The starting design is a nanobody, set against a ParB N-terminal domain-containing protein from Actinomycetes.

Target: MSQREFFQFLAYRWDVTKAQQIAATLPVHRFDPQPWFGWLNAVALNEEHISTVDLDRPIIAVRLREAEGNAMIIDGWHRIARAQREGVTALPIVVLSEDQEYQVRIFGGDKPGKHGS

Starting nanobody: QVQLQESGGGLVQAGGSLRLSCAASGRTSSIFIMGWFRQAPGKEREFVAAVTWRRGSTYNADSVKGRFTISRDNAKNTVSLQMNSLKPEDTAVYYCAALVVRDDDTLLEPYWGQGTQVTVSS

The predicted pose of the binder on its target:
Amino acid sequence: MSQREFFQFLAYRWDVTKAQQIAATLPVHRFDPQPWFGWLNAVALNEEHISTVDLDRPIIAVRLREAEGNAMIIDGWHRIARAQREGVTALPIVVLSEDQEYQVRIFGGDKPGKHGS
Amino acid sequence: QVQLQESGGGLVQAGGSLRLSCAASGRTSSIFIMGWFRQAPGKEREFVAAVTWRRGSTYNADSVKGRFTISRDNAKNTVSLQMNSLKPEDTAVYYCAALVVRDDDTLLEPYWGQGTQVTVSS
């Protein structure tokens, strides 16, 4: 079992393992995955993993203050892929606040760990 | 929705230069950040460089720092990657990518281009 799981998109990287710990203390909401099926090609997916993921584990999104509080899905893309295959119309989701996002952000925006100038 | 189209890839000798471009079309006013990943055969995708849309802040991976420069052209909705002092290990498919904010959604939308091949011969 991996001790660390990360998600990165462009200049932002998040500690998913830490995000999962925070998410366990937060309210779970209902998420319709259907509008997101078109973005499955935008992320790297492990085909073998799709059939084994637990659909009851909440998807994790994190709100970025630099993006007007809009949230990025950083965990759960394989669950969305499985939902597409099986016709699932609702998945659980947890949304981390801007402050909680910043705690799990490894680098990006104004957070230390710069990759260049 | 946004479409991304890369151009500028090709074959170049080590020490040479290439300039990649990525044109964004569609609802481009909602772009938050754009940039580049690359993927060499048998390797995972690797972040290369990015620029934020509003502030123009740039970020480079350590492996390309000092050699690659990312820039944005506001008038043309394009992002360019100037790649200098190219090495054989820079050989990869280079993908343009973006995160887009939607007015009627609270979730960021990730987009990728189709990729453009860069090959650096020794």

Numbering runs sequentially along each chain, not by an antibody scheme. The nanobody's framework, CDR1 and CDR2 cover the target's Phe9 to Tyr12. Its CDR3 lies against the target's Trp36, Trp39 and Met72 and pairs backbones with Ala71.

All structures and binding effects here, however plausible, are computed rather than measured. Each round mutates the reference, the best design so far. Mutated residues are the binder's, and the partners named for them are the target's.

## Round 1

Problem: In CDR3, Leu107 rests against Phe31, Trp36, Ala71 and Ile73, and Pro110 against Phe9, Trp39 and Ala42. Verdict on Leu107Gln with Pro110Phe?

Solution: Predicted to be highly beneficial, and this becomes the reference. The pose shifts and Gln107 keeps only Trp36. Phe110 loses proline's backbone hydrogen bond to Trp39 but retains its neighbours, whose aromatic rings plausibly suit it. Neither mutation can be credited alone.

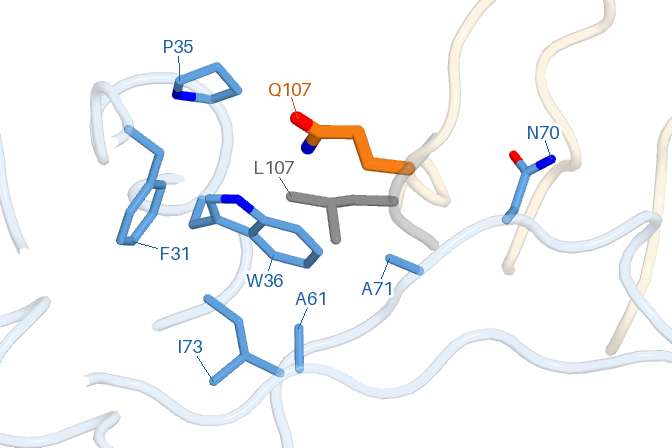
Leu107Gln near the target's Phe31, Trp36 and Ala71, with the old side chain gray, the new orange and the target blue. These views use one predicted model apiece and draw its polar contacts as dashes; some don't hold up in repeat predictions, and the text doesn't count them.

## Round 2

Problem: CDR1's Ile33 contacts Leu10 and Tyr12, while CDR2's Thr52 grazes Ala11 and Tyr12. Rate Ile33Val with Thr52Asp: helps, hurts, or neutral?

Solution: Helps, by prediction, and both are kept. Val33 meets Leu10 and Ala11, while Asp52 stays peripheral. The binder's Phe37 gains Phe9 and its Ala50 gains Ala11, suggesting closer seating.

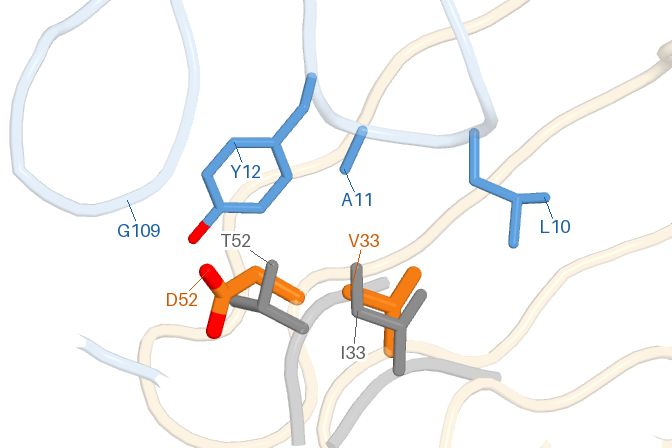
Ile33Val and Thr52Asp beside the target's Leu10, Ala11 and Tyr12.

## Round 3

Problem: CDR1's Phe32 lies against Tyr12, Leu64, Glu66 and Ala67, and Asp52 skims Ala11, Tyr12 and Gly109. What's the binding verdict on Phe32Ile with Asp52Leu?

Solution: Unfavorable: much weaker predicted binding, so the reference stays. Ile32 makes only light contact, while Leu52 presses on Ala11 and Gly109. Either change could be responsible.

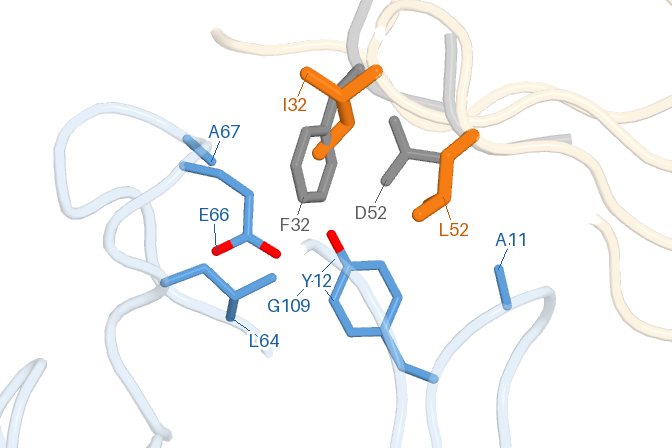
Phe32Ile and Asp52Leu with the target's Ala11, Tyr12, Ala67 and Gly109.

## Round 4

Problem: Phe32 sits as before, CDR2's Ser57 has no steady partner, and CDR3's Asp105 hydrogen-bonds through its backbone to Arg63. Verdict on Phe32Ile, Ser57Lys and Asp105Gly?

Solution: Beneficial in the model, and all three carry forward. Lys57 brushes Pro112 and Gly113, and Gly105 brushes Arg63 and Glu68 to Asn70. Glycine may ease the loop's turn or relieve repulsion from Glu68. Ile32 again touches little, so Leu52 looks the likelier culprit in round 3.

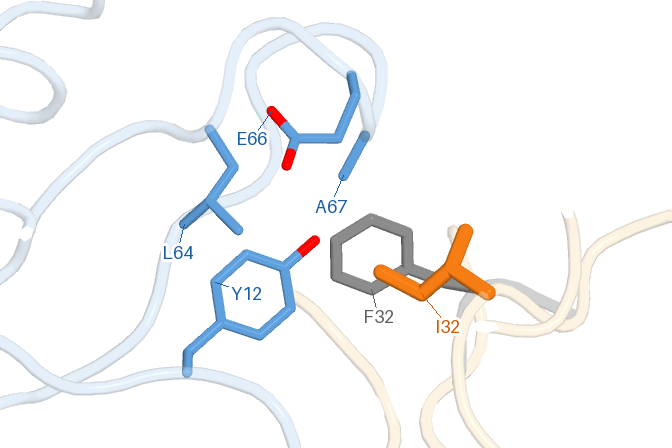
Phe32Ile near the target's Tyr12, Leu64, Glu66 and Ala67.

## Round 5

Problem: Asp52 now grazes only Gly109. CDR3's Leu108 nestles against Trp39, Asn70 and Met72 and pairs backbones with Ala71. Rate Asp52Met with Leu108Phe: helps, hurts, or neutral?

Solution: Hurts badly, by prediction, and both are dropped. No reliable pose emerges, so contacts cannot explain it, though a larger, greasier residue at 52 again accompanies a loss.

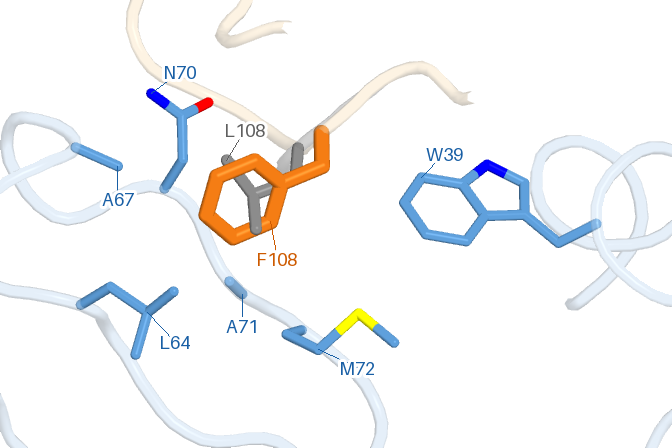
Leu108Phe with the target's Trp39, Asn70, Ala71 and Met72.

## Round 6

Problem: Gly105 skirts Glu68, Leu108 touches Trp39, Asn70 and Met72, and Phe110 contacts Phe9, Leu10, Trp39 and Ala42. What's the binding verdict on Gly105Tyr, Leu108Ile and Phe110Trp?

Solution: Unfavorable: far weaker computed binding, and the reference holds. Tyr105 adds little. Ile108 gains a backbone hydrogen bond to Trp39 but loses Asn70, and Trp110 loses Leu10, perhaps fitting the hydrophobic patch less well.

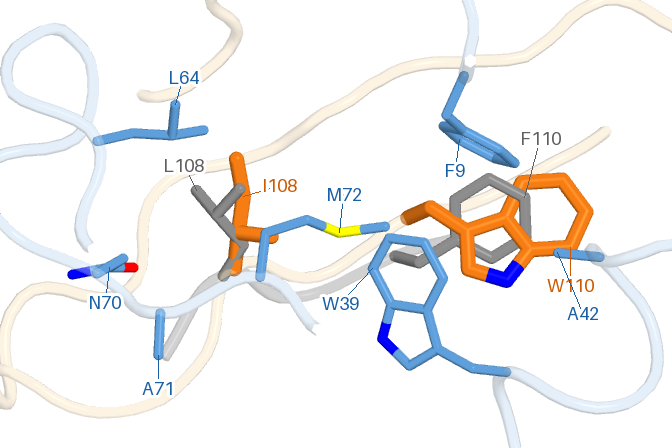
Leu108Ile and Phe110Trp by the target's Phe9, Trp39, Ala42 and Met72.

## Round 7

Problem: In CDR2, Arg55 lies on Gly109 and Asp110, and Tyr59 on Ala11 and Phe107. Gln107 of the binder hydrogen-bonds to Trp36. Verdict on Arg55Tyr, Tyr59Lys and Gln107Tyr?

Solution: Predicted detrimental, so none is kept. Tyr55 and Lys59 retain their neighbours, while Tyr107 meets Pro35 and Trp36 without the hydrogen bond. Losing positive charge beside the target's Asp110 may contribute.

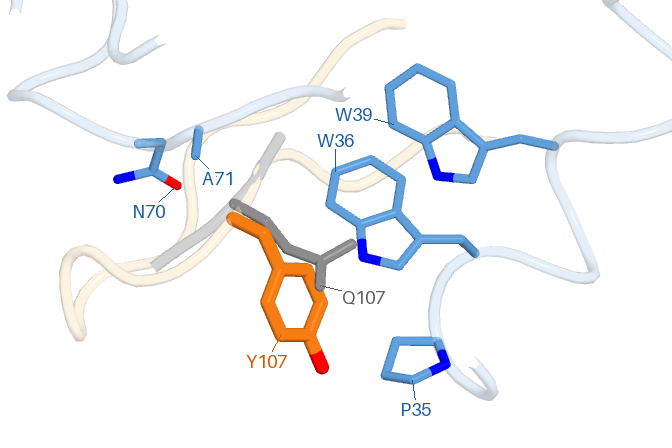
Gln107Tyr beside the target's Pro35, Trp36 and Ala71.

## Round 8

Problem: Arg55 adjoins Asp110. In CDR3, Arg102's backbone hydrogen-bonds to Asn70, and Glu109 grazes Trp39. Rate Arg55Tyr, Arg102Lys and Glu109Phe: helps, hurts, or neutral?

Solution: Hurts greatly in the model, and the reference stands. Tyr55 keeps its neighbours and Phe109 still only grazes Trp39. Lys102 loses steady contact despite keeping the charge, and the Gln107 bond to Trp36 disappears, suggesting a disturbed CDR3.

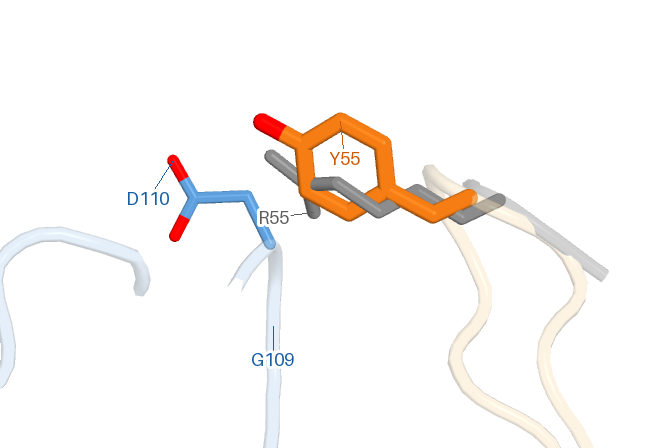
Arg55Tyr against the target's Gly109 and Asp110.

## Round 9

Problem: CDR3's Leu99 sits among Phe9, Leu10 and Trp39, and Gly105 skims Arg63 and Glu68. What's the binding verdict on Leu99Tyr with Gly105Lys?

Solution: Unfavorable: much weaker binding is expected, so both are discarded. Tyr99 keeps its neighbours and adds a hydrogen bond to Phe9's backbone, while Lys105 remains marginal. The contacts don't explain the loss, though crowding at 99 is possible.

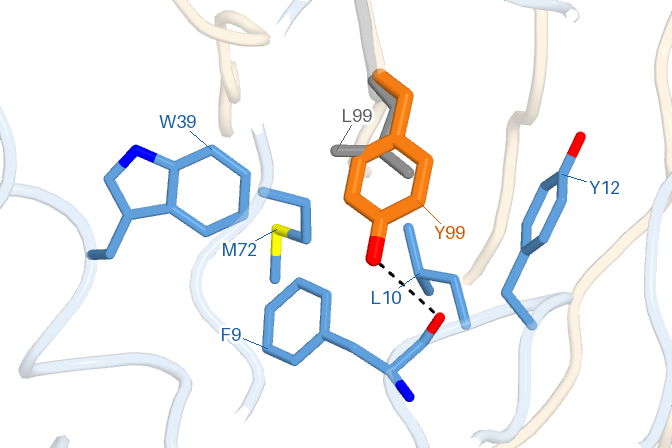
Leu99Tyr among the target's Phe9, Leu10 and Trp39.

## Round 10

Problem: CDR1's Gly35 just reaches Leu10, and Arg55 lies along Gly109 and Asp110. Verdict on Gly35Asn with Arg55Tyr?

Solution: Detrimental, by prediction, leaving the reference unchanged. Tyr55 keeps its neighbours. Asn35 presses on Leu10, while the binder's Phe37 loses Phe9 and its Ala50 loses Ala11. A polar side chain may intrude on this greasy surface.

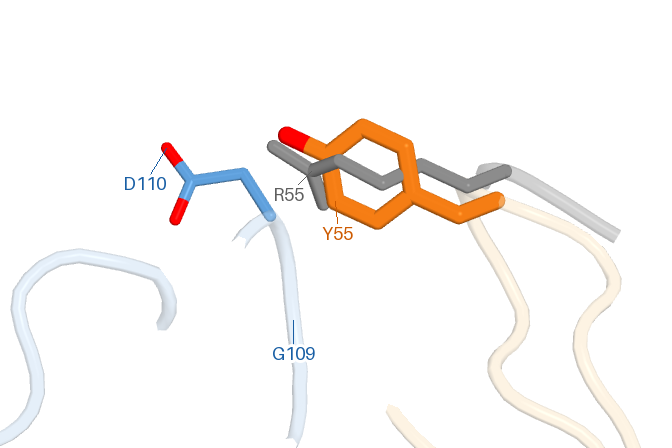
Arg55Tyr next to the target's Gly109 and Asp110.

## Round 11

Problem: Tyr59 contacts Ala11 and Phe107, while the binder's Phe110 meets Phe9, Leu10, Trp39 and Ala42. Rate Tyr59Phe with Phe110Glu: helps, hurts, or neutral?

Solution: Predicted to hurt severely, and neither is kept. Phe59 moves to the target's Gly109 to Pro112. Glu110 keeps the same neighbours, but burying a charge among them is probably costly.

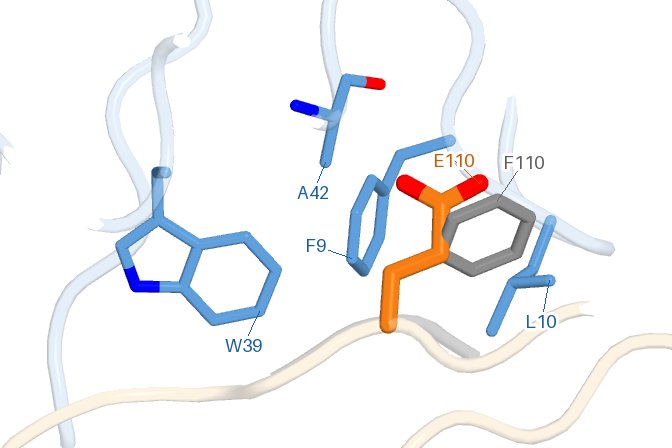
Phe110Glu amid the target's Phe9, Leu10, Trp39 and Ala42, with the old binder laid onto the new pose.

## Round 12

Problem: Tyr59 rests on Ala11 and Phe107, Gly105 skirts Glu68, and Leu108 meets Trp39, Asn70 and Met72. What's the binding verdict on Tyr59Phe, Gly105Ala and Leu108Phe?

Solution: Unfavorable: weaker modelled binding, so the reference remains. Phe59 and Ala105 keep their neighbours. Phe108 adds contacts, including Leu64, Ala67 and a backbone hydrogen bond to Asn70. Added contact does not guarantee improvement, and the cause is unclear.

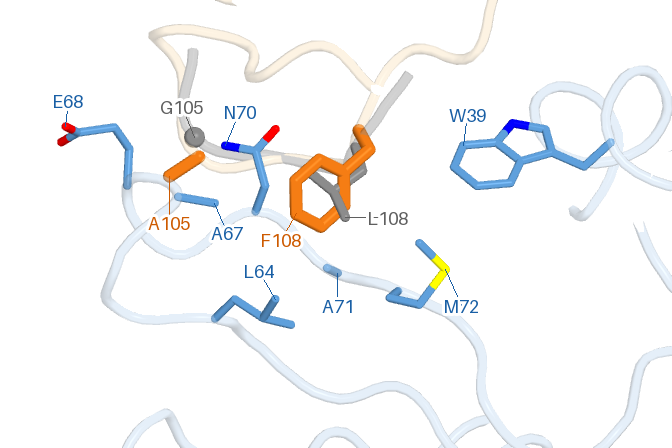
Leu108Phe and Gly105Ala near the target's Trp39, Glu68, Asn70 and Met72.

## Round 13

Problem: Arg55 adjoins Gly109 and Asp110, while the binder's Gln107 touches Ala71 and hydrogen-bonds to Trp36. Verdict on Arg55Gln with Gln107Ser?

Solution: About neutral by prediction, and the reference stays. Gln55 loosens its contacts, and Ser107 keeps both neighbours without the hydrogen bond. Neither that bond nor the charge at 55 appears essential, which tempers the explanation in round 7.

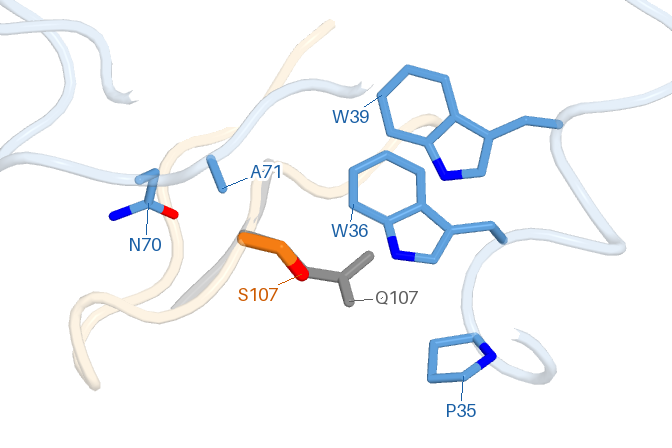
Gln107Ser beside the target's Trp36 and Ala71.

## Round 14

Problem: CDR2's Thr58 has no steady partner, and Arg102's backbone bonds to Asn70. Rate Thr58Tyr with Arg102Tyr: helps, hurts, or neutral?

Solution: Hurts greatly in the computation, and both are dropped. Neither tyrosine finds a steady partner, and the binder's Thr106 loses its backbone pairing with Ala71. Arginine at 102 may help shape CDR3.

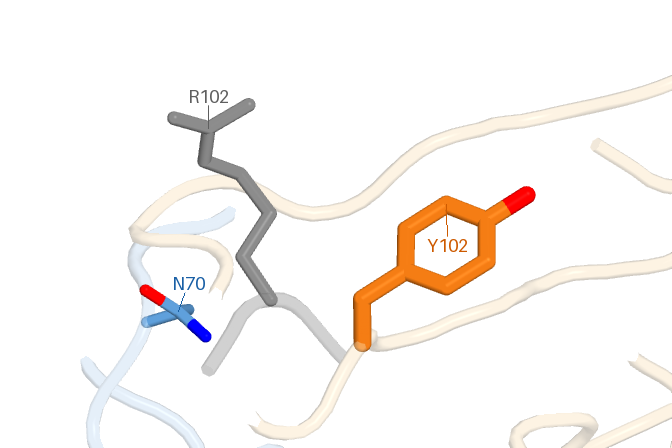
Arg102Tyr near the target's Asn70.

## Round 15

Problem: Gly35 grazes Leu10, and Leu108 lies against Trp39, Asn70 and Met72. What's the binding verdict on Gly35Ser with Leu108Tyr?

Solution: Unfavorable: far weaker predicted binding, so neither survives. The model cannot place the binder confidently, leaving no contacts to interpret. Both mutations add bulk and a hydroxyl beside hydrophobic residues, which may be the trouble.

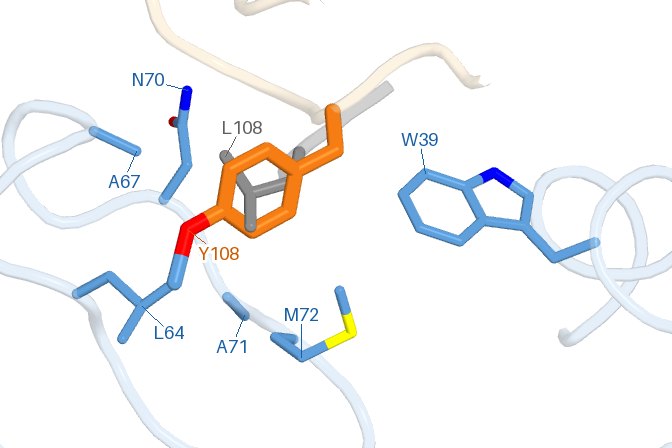
Leu108Tyr with the target's Trp39, Asn70 and Met72.

## Round 16

Problem: Lys57 brushes Pro112 and Gly113, while Leu99 and Phe110 share Phe9, Leu10 and Trp39. Verdict on Lys57Tyr, Leu99Tyr and Phe110Asp?

Solution: Predicted highly detrimental, and the reference holds. With no trustworthy pose the cause is uncertain, but tyrosine at 99 and an acid at 110 have each accompanied large losses before.

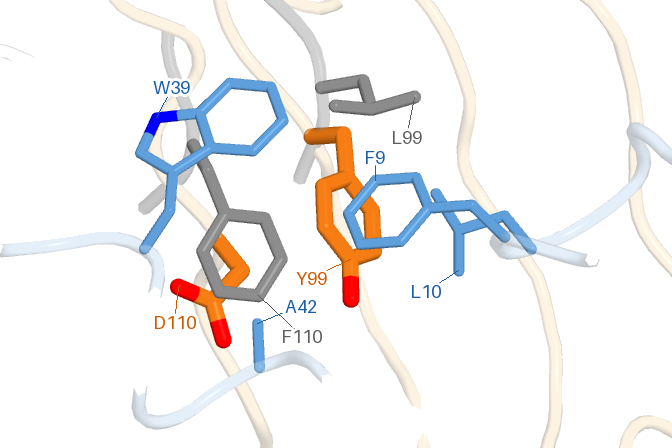
Leu99Tyr and Phe110Asp with the target's Phe9, Leu10, Trp39 and Ala42.

## Round 17

Problem: Val33 covers Leu10 to Tyr12, CDR3's Val101 contacts Ala67 and Glu68, and Gln107 bonds to Trp36. Rate Val33Phe, Val101Gln and Gln107Ile: helps, hurts, or neutral?

Solution: Hurts, the model predicts, so none carries forward. Gln101 hydrogen-bonds to Glu68, and Ile107 meets Pro35 and Trp36 and bonds through its backbone to Asn70. However, Phe33 retains only Leu10, and the binder's Phe37 loses Phe9 and Leu10. Bulk at 33 may prop the surfaces apart.

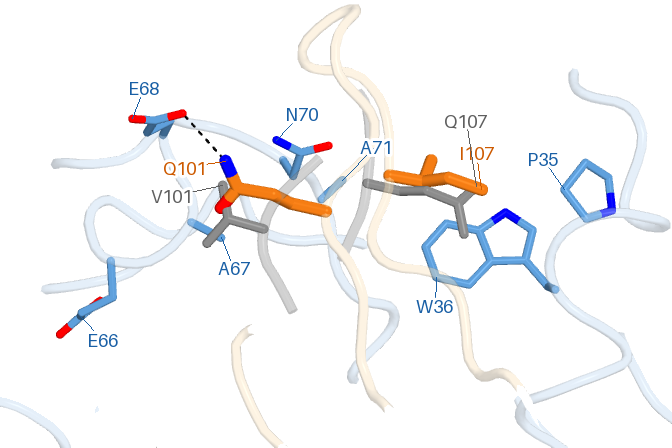
Gln107Ile and Val101Gln near the target's Pro35, Trp36, Glu68 and Asn70.

## Round 18

Problem: Val101 rests on Ala67 and Glu68, and Gly105 skims Arg63 and Glu68 to Asn70. What's the binding verdict on Val101Leu with Gly105Leu?

Solution: Unfavorable: much weaker computed binding, and the reference stays. Leu101 adds Asn70, but Leu105 has no steady partner. The backbone bonds from the binder's Arg102 to Asn70 and Thr106 to Ala71 vanish, suggesting the loop's shape depends on glycine.

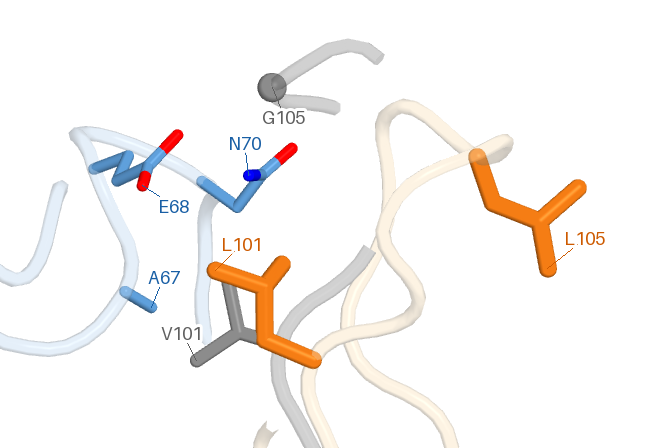
Val101Leu and Gly105Leu by the target's Ala67, Glu68 and Asn70.

## Round 19

Problem: Arg55 lies on Gly109 and Asp110, and the binder's Phe110 meets Phe9, Leu10, Trp39 and Ala42. Verdict on Arg55Lys with Phe110Trp?

Solution: Strongly detrimental by prediction, and both are dropped. No dependable pose is found. Since position 55 appears to tolerate glutamine, the oversized tryptophan is the likelier cause.

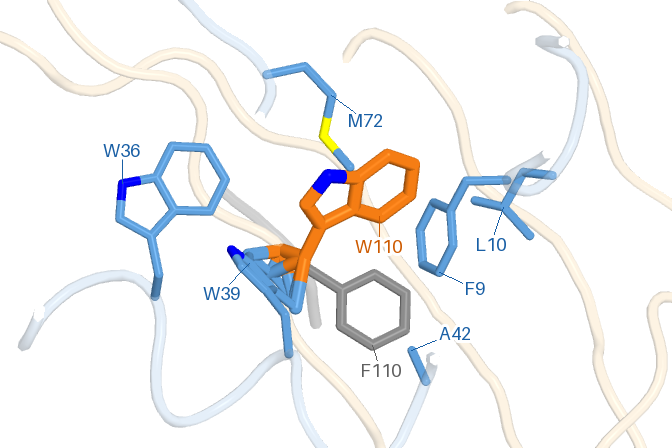
Phe110Trp with the target's Phe9, Leu10, Trp39 and Ala42.

## What this target wants

The best design comes from round 4 and carries Phe32Ile, Ile33Val, Thr52Asp, Ser57Lys, Asp105Gly, Leu107Gln and Pro110Phe. It is predicted to bind far better than the start, with a confidently modelled interface.

Final nanobody: QVQLQESGGGLVQAGGSLRLSCAASGRTSSIIVMGWFRQAPGKEREFVAAVDWRRGKTYNADSVKGRFTISRDNAKNTVSLQMNSLKPEDTAVYYCAALVVRDDGTQLEFYWGQGTQVTVSS

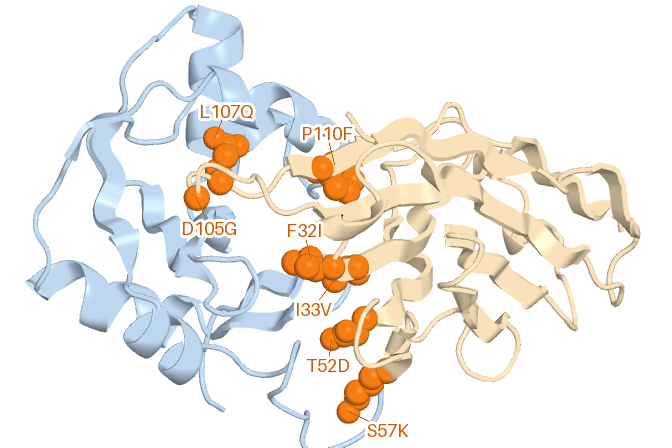
The final complex, with the target pale blue, the binder pale orange and side chains that differ from the start as orange spheres.

Mutations always come in groups here, so preferences at single positions are inferences. The predictions favor a close hydrophobic fit over the target's Phe9, Leu10, Trp39, Ala42 and Met72, supplied by the binder's Phe37, Leu99, Leu108 and Phe110. Around the target's Leu10 and Ala11, they favor the binder's small Val33, Gly35 and Ala50, with Asp52 at the edge.

They also favor preserving CDR3's backbone bonds to the target's Asn70 and Ala71, with Val101, Arg102 and Gly105 in the loop. Binder positions 55 and 107 appear to accept other polar residues. The changes to avoid, by prediction, are an acid or tryptophan at 110, any side chain at 105, tyrosine at 55, and extra bulk at 33, 35, 52, 99 or 108, even when it adds contacts.